Designing an antibody Fv against a NadR/Ttd14 AAA domain-containing protein

The target is a NadR/Ttd14 AAA domain-containing protein from the FCB group, possibly a single domain of it: MKIAITGKMCSGKTTLANYMCLKDSRFQIFSFGKKVKDIASDLFHMDPKIKNRTLLTSIGQKMREINPDVWANYILQQTKDMNYCIIDDLRYQNEYELLKQNGWKIIQLQISKNLQEERIQQIYPSNYLDHFKNRTHLSELNQFNWNHGPPDLIIQSGEKKESIQTIIDSFLS

The starting Fv, numbered sequentially along each chain (H: marks heavy-chain residues, L: light-chain residues, and target residues have no prefix): VH: EVQLVESGGGLVQPGRSLKLSCLASGSSLKILLMKWIRQAPGKGLEWVASIGDDSDTIYYADTVKGRFTISRDNARNTLYLQMTSLRSEDTALYYCAARFIDEDGNLFDFWGPGTVVTVSS VL: EIVLTQSPTTMAASPGEKVTLNCLASSSVDEITWYQQKSGASPKLWIYGTSNLVSGVPNRFSGSGSGTSYSLAISSMEAEDVATYYCLHIGFNNRRTFGAGTKLELK

All structures and changes in binding described here were predicted, and none was measured.

Step 1. L:Ile90Val/L:Asn94Val, both in CDR-L3, was predicted to bind more weakly than the starting design. L:Ile90 had packed against Arg26 and hydrogen-bonded to it through the backbone, while L:Asn94 had hydrogen-bonded to Ser25 and the Leu22 backbone. Valine shortens the first side chain and strips the polar group from the second. Either could have mattered, but the variant could not be placed reliably on the target.

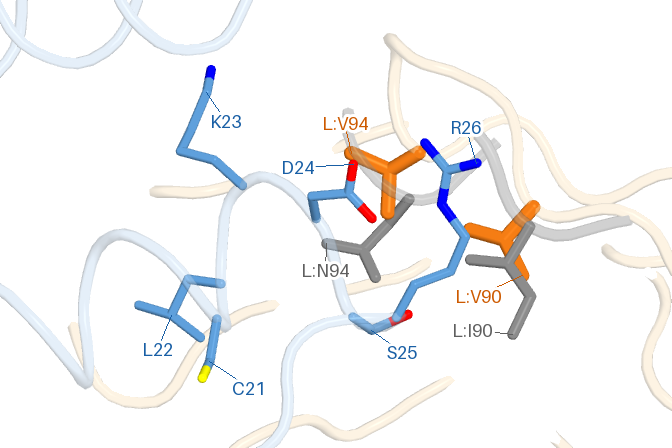
L:Ile90Val and L:Asn94Val, laid onto the earlier pose beside Leu22, Ser25 and Arg26, with old side chains gray, new ones orange and target residues blue. Only one of the repeated predictions is pictured each time, with dashes for its possible hydrogen bonds; the text follows the consensus of the predictions, so the two can differ.

Step 2. L:Gly49Asn/L:Gly91Lys, in CDR-L2 and CDR-L3, underperformed in silico. L:Gly49 had grazed Asp81, and L:Gly91 had lain at the edge of Asp24 and Arg26. No dependable complex emerged, so crowding by the added side chains, or repulsion between the lysine and Arg26, remained conjecture.

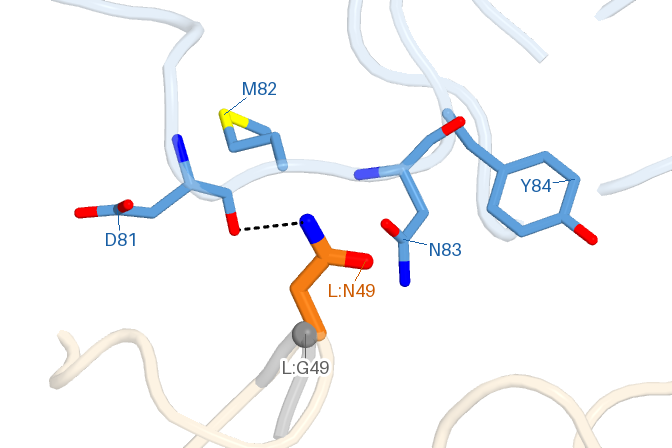
L:Gly49Asn near Asp81, Met82, Asn83 and Tyr84.

Step 3. H:Leu107Arg/L:Gly91Ala/L:Phe92Asp, spanning both CDR3 loops, was expected to hurt. H:Leu107 had rested on Gln28, and L:Phe92 on Lys23, Leu172 and Ser173. Trading these hydrophobic side chains for charges plausibly cost packing, though the binding mode was too uncertain to apportion blame among the substitutions.

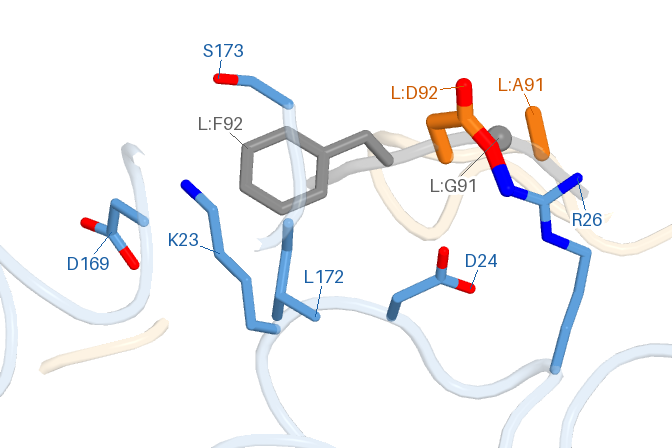
L:Gly91Ala and L:Phe92Asp with Lys23, Asp24, Arg26 and Leu172.

Step 4. H:Ile101Tyr, in CDR-H3, left predicted binding essentially unchanged and was not kept. The isoleucine had only brushed Asn18 and Ile29, whereas the tyrosine packed on Gln28. That gain may have been offset by the loss of the H:Asp104 salt bridge to Lys37 and of L:Tyr48 packing on Met82.

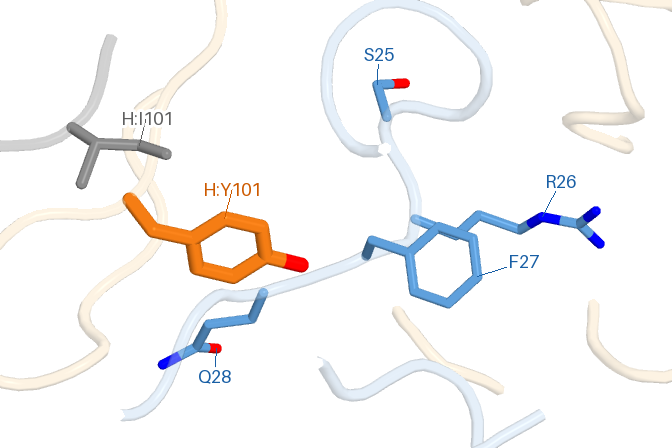
H:Ile101Tyr near Phe27 and Gln28, with the old binder laid onto the new pose.

Step 5. With H:Lys30Ala/L:Ile90Val, the Fv was predicted to bind more weakly. H:Lys30, in CDR-H1, had made only glancing contact with Asn18, and the variant's position on the target was unresolved. The valine had now appeared in two unfavorable variants, suggesting that Arg26 preferred the larger isoleucine, although it was never tested alone.

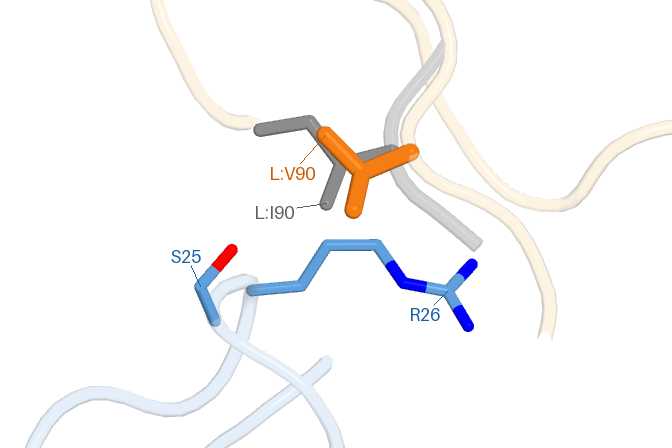
L:Ile90Val beside Ser25 and Arg26, with the variant laid onto the earlier pose.

Step 6. L:Phe92Pro, in CDR-L3, underperformed in silico. Proline removes the aromatic ring that had covered Lys23, Leu172 and Ser173, and it also constrains the backbone. Without a trustworthy model these effects could not be separated, but this result and the aspartate in step 3 both fitted a preference for a large nonpolar side chain.

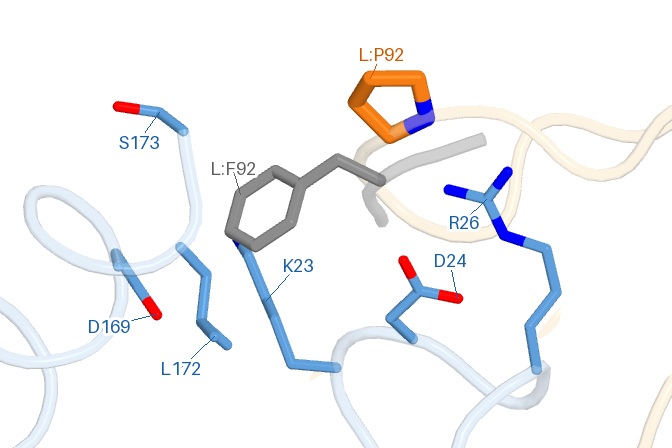
L:Phe92Pro with Lys23, Asp169, Leu172 and Ser173.

Step 7. H:Asn106Arg, in CDR-H3, was predicted to bind more tightly and became the best design so far. The asparagine had scarcely reached Lys34, and the arginine put a like charge beside it, which does not explain a gain. The benefit may have been indirect: H:Asp104 formed a salt bridge with Lys34, L:Phe92 packed on Asp169, and L:Asn94 made a backbone hydrogen bond with Lys23. L:Tyr48 left Met82.

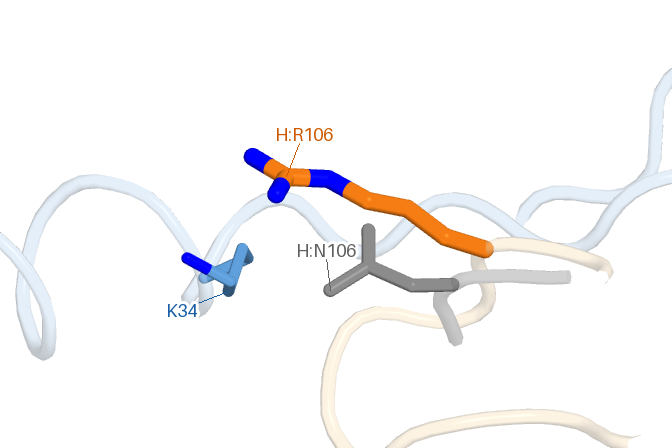
H:Asn106Arg next to Lys34.

Step 8. H:Gly105Lys, at the neighboring position, outperformed the best design so far in silico and was carried forward. The glycine had merely skirted Gln28 and Ile29. The lysine packed on Ile29 and formed a salt bridge with Asp88, a natural fit for a long aliphatic chain with a charged tip. H:Leu32 also gained packing on Asn18. H:Asp104 lost its bridge to Lys34 but also moved away from the like-charged Asp38, and the L:Asn94 backbone bond to Lys23 lapsed.

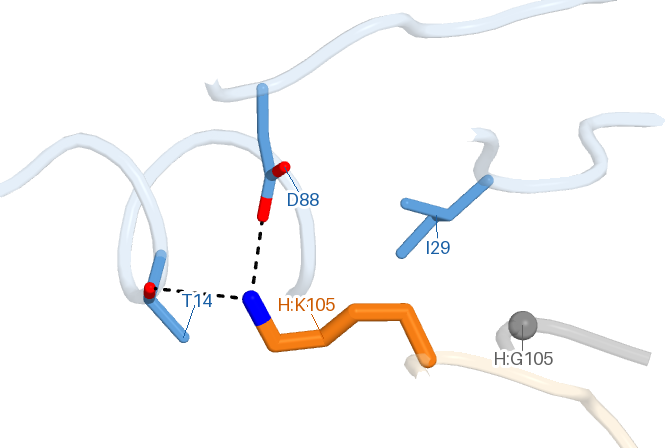
H:Gly105Lys with Thr14, Ile29 and Asp88.

Step 9. H:Arg106Ser/L:Tyr48Leu/L:Asn93Arg was expected to hurt badly. By now H:Arg106 packed against Lys34 and the framework residue L:Tyr48 against Gln28, while L:Asn93 in CDR-L3 hydrogen-bonded to Lys23. The substitutions shrank both packing side chains and set a positive charge where it could repel Lys23. No convincing arrangement with the target was found, leaving their individual effects unknown.

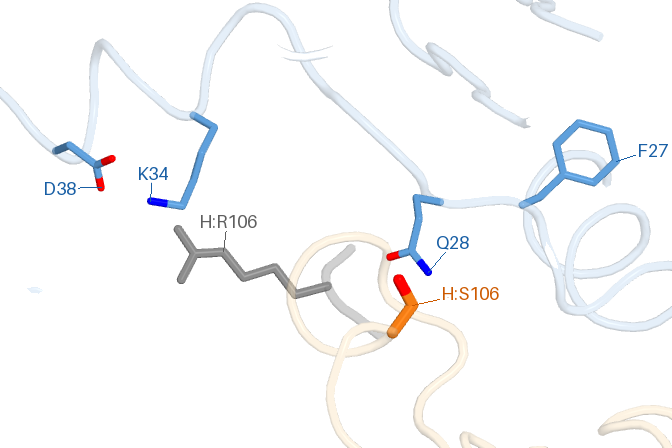
H:Arg106Ser near Lys34 and Asp38, with the variant laid onto the earlier pose.

Step 10. The H:Arg106Gly/L:Arg96Tyr variant was predicted to bind more weakly. In CDR-L3, the tyrosine hydrogen-bonded to Ser25 just as the arginine had. The glycine gave up the packing on Lys34, and neighboring H:Lys105 lost both Ile29 and Asp88. This suggested that H:Arg106 helped hold CDR-H3 in place, although the pairing did not isolate it.

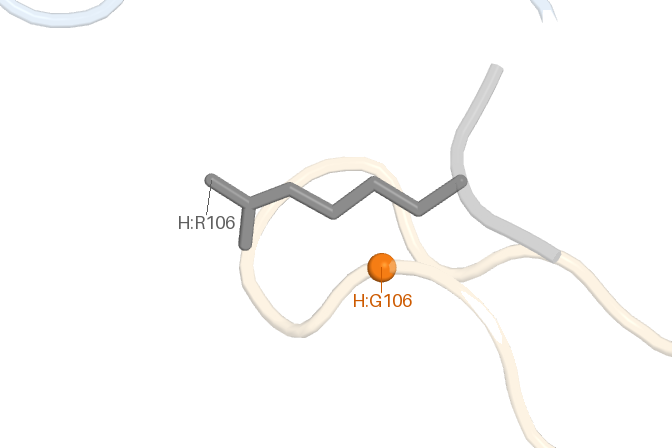
H:Arg106Gly, with the old binder laid onto the new pose and no target residue close enough to draw.

Step 11. H:Leu29Ser/L:Arg96Tyr was expected to help, and both substitutions were retained. Neither leucine nor serine at H:29, in CDR-H1, touched the target consistently, and L:Tyr96 preserved the bond to Ser25. Elsewhere, H:Lys105 gained packing on Thr14 and L:Asn94 on Asp24. The substituted residues' own contacts did not explain the gain, but the tyrosine's presence here made the glycine the likelier liability in step 10.

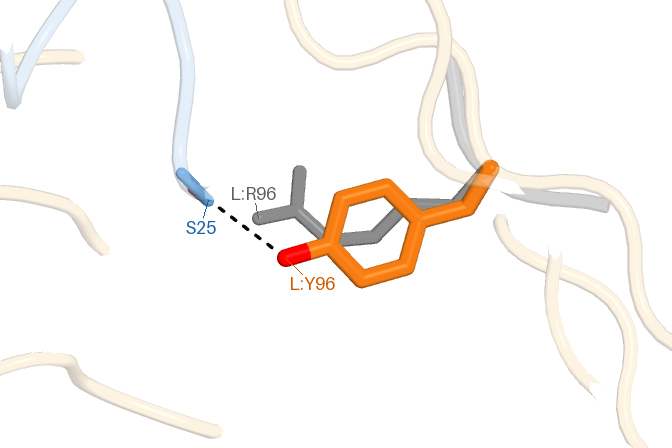
L:Arg96Tyr beside Ser25.

Step 12. H:Arg99Tyr, at the base of CDR-H3, underperformed in silico. The tyrosine still packed on Ser25 but lacked the arginine's hydrogen bond to its backbone. H:Leu32 lost Leu22 and H:Lys105 lost Thr14, although H:Asp104 gained packing on Lys34. A rigid ring apparently could not stand in for a long, flexible hydrogen-bond donor.

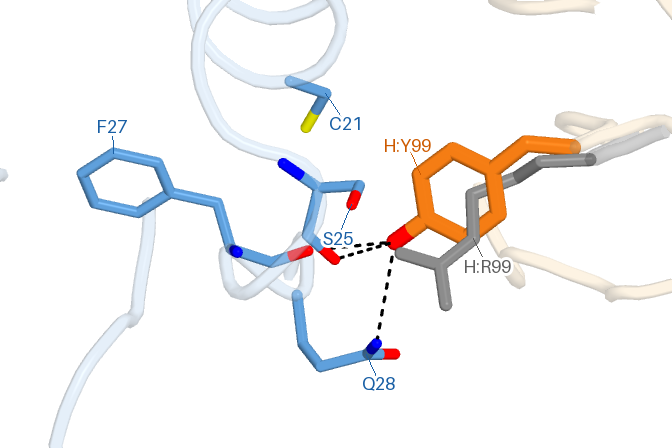
H:Arg99Tyr with Cys21, Ser25, Phe27 and Gln28.

Step 13. For H:Ile101Tyr/H:Lys105Met, both in CDR-H3, weaker binding was predicted. Both new side chains packed on Ile29, but methionine could not reproduce the lysine's salt bridge with Asp88 or its hydrogen bond to Thr14. H:Leu107 also lost Gln28, and L:Asn94 lost Asp24. Since the tyrosine had been neutral in step 4, albeit in an earlier background, the missing amino group was the likelier cause.

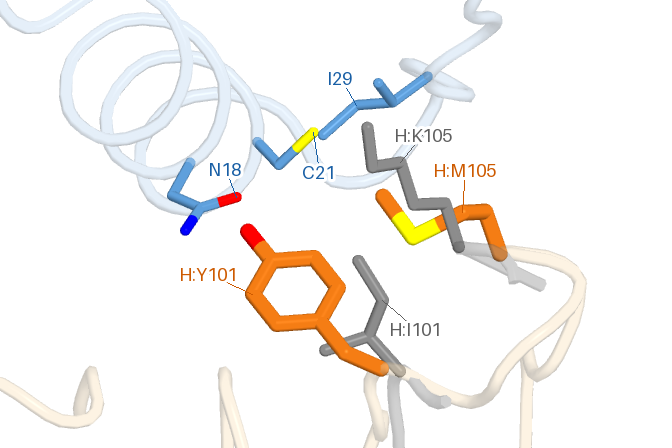
H:Ile101Tyr and H:Lys105Met near Asn18, Cys21 and Ile29, with the old binder laid onto the new pose.

Step 14. H:Leu32Phe/H:Thr57Tyr/H:Arg106Gln, touching every heavy-chain CDR, underperformed by a wide margin in silico. H:Tyr57 extended the threonine's Leu22 contact to Tyr19 and Lys23 and hydrogen-bonded to Gln165, while H:Asp54 gained a salt bridge with Lys161. However, H:Phe32 kept Leu22 but lost Asn18 and Cys21. H:Gln106 lost the arginine's packing on Lys34 and a salt bridge it had by then formed with Asp38, and H:Lys105 left Thr14. Added contact around CDR-H2 apparently did not make up for these losses.

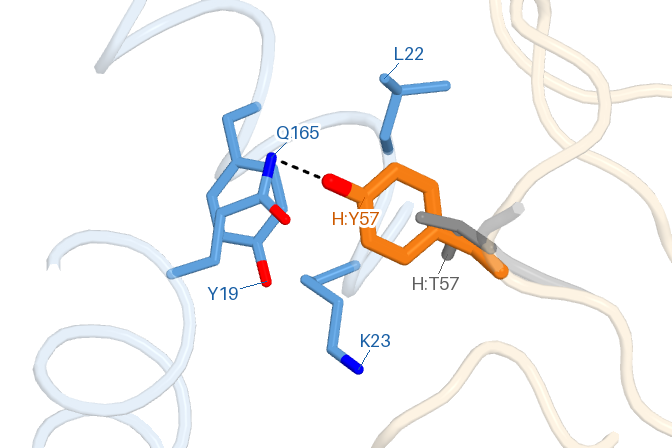
H:Thr57Tyr with Tyr19, Leu22, Lys23 and Gln165.

Step 15. H:Leu33Tyr/H:Tyr59Phe/L:Tyr96Lys was predicted to bind more tightly and replaced the best design so far. In CDR-H1, H:Tyr33 kept the leucine's contact with Leu22 and added Ser25. In CDR-H2, H:Phe59 exchanged a hydrogen bond to Lys23 for packing on Leu22 and Lys23, and L:Lys96 maintained the bond to Ser25. H:Asp54 and H:Asp56 formed salt bridges with Lys161, while H:Leu32 lost Cys21 and Leu22 and H:Arg99 stopped packing on Ser25. Aromatic cover for Leu22 and the charge pairing were plausible contributors, but no substitution could be credited alone.

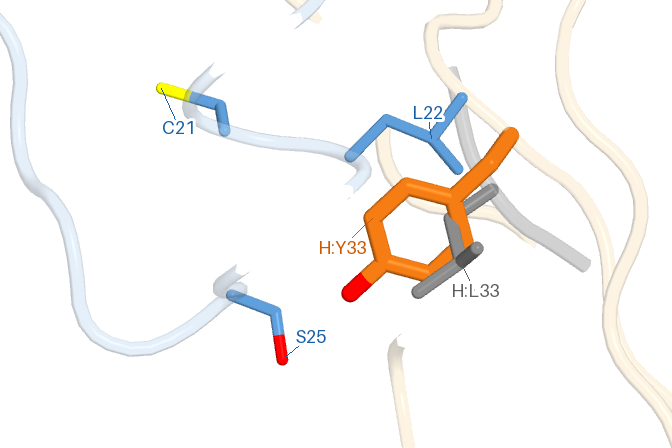
H:Leu33Tyr with Cys21, Leu22 and Ser25.

Step 16. H:Leu107Glu/L:Asp30Glu/L:Glu31Ile was predicted to bind far more weakly. H:Glu107 lost the leucine's hold on Gln28. In CDR-L1, L:Glu30 packed on Arg26 and Tyr84 and bonded to Asn83, but lacked the aspartate's hydrogen bond to Tyr84. L:Ile31 kept Arg26 while losing Asn83 and Tyr84. CDR-H2 picked up contacts with Tyr19, Lys161 and Gln165, yet H:Tyr33 and H:Arg99 lost Ser25 and H:Phe59 lost Lys23, suggesting a shift away from the central loop.

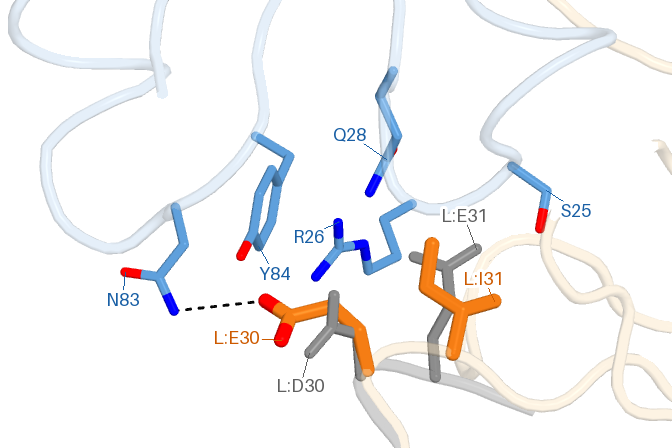
L:Asp30Glu and L:Glu31Ile near Arg26, Asn83 and Tyr84, with the old binder laid onto the new pose.

The best design overall came from step 15 and carried H:Leu29Ser/H:Leu33Tyr/H:Tyr59Phe/H:Gly105Lys/H:Asn106Arg/L:Arg96Lys. It was predicted to bind far more tightly than the starting Fv, with a confidently modelled interface.

Final sequence: VH: EVQLVESGGGLVQPGRSLKLSCLASGSSSKILYMKWIRQAPGKGLEWVASIGDDSDTIFYADTVKGRFTISRDNARNTLYLQMTSLRSEDTALYYCAARFIDEDKRLFDFWGPGTVVTVSS VL: EIVLTQSPTTMAASPGEKVTLNCLASSSVDEITWYQQKSGASPKLWIYGTSNLVSGVPNRFSGSGSGTSYSLAISSMEAEDVATYYCLHIGFNNRKTFGAGTKLELK

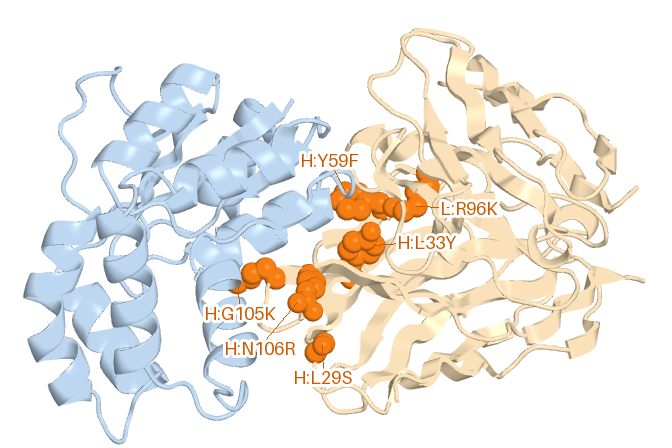
The final complex, with the target pale blue, the binder pale orange and side chains that differ from the start as orange spheres.

For this target, the predictions favored nonpolar packing on the helix bearing Leu22 and Lys23, supplied by aromatic rings at H:33, H:59 and L:92, and polar contacts with the loop that follows. Ser25 took a backbone hydrogen bond from H:Arg99 and accepted arginine, tyrosine or lysine as its partner at L:96. L:Ile90 lay against Arg26, and asparagines at L:93 and L:94 bonded to the helix end.

In CDR-H3, the clearest predicted preferences were lysine at H:105, reaching past Ile29 to Asp88 and Thr14, and arginine at H:106, despite nearby Lys34. Leucine at H:107 covered Gln28. At the edges, the favored design paired H:Asp54 and H:Asp56 with Lys161 and H:Asp104 with Lys37, and kept L:Asp30 and L:Glu31 against Asn83 and Tyr84.

The predictions argued against tyrosine at H:99 and proline at L:92. Less directly, since these changes came in combinations, they disfavored removing the charge at H:105, shortening H:106 or L:90, introducing charges at H:107 or L:92, and enlarging the glycines at L:49 and L:91. New contacts at the rim were not predicted to pay off when established ones near the center were lost.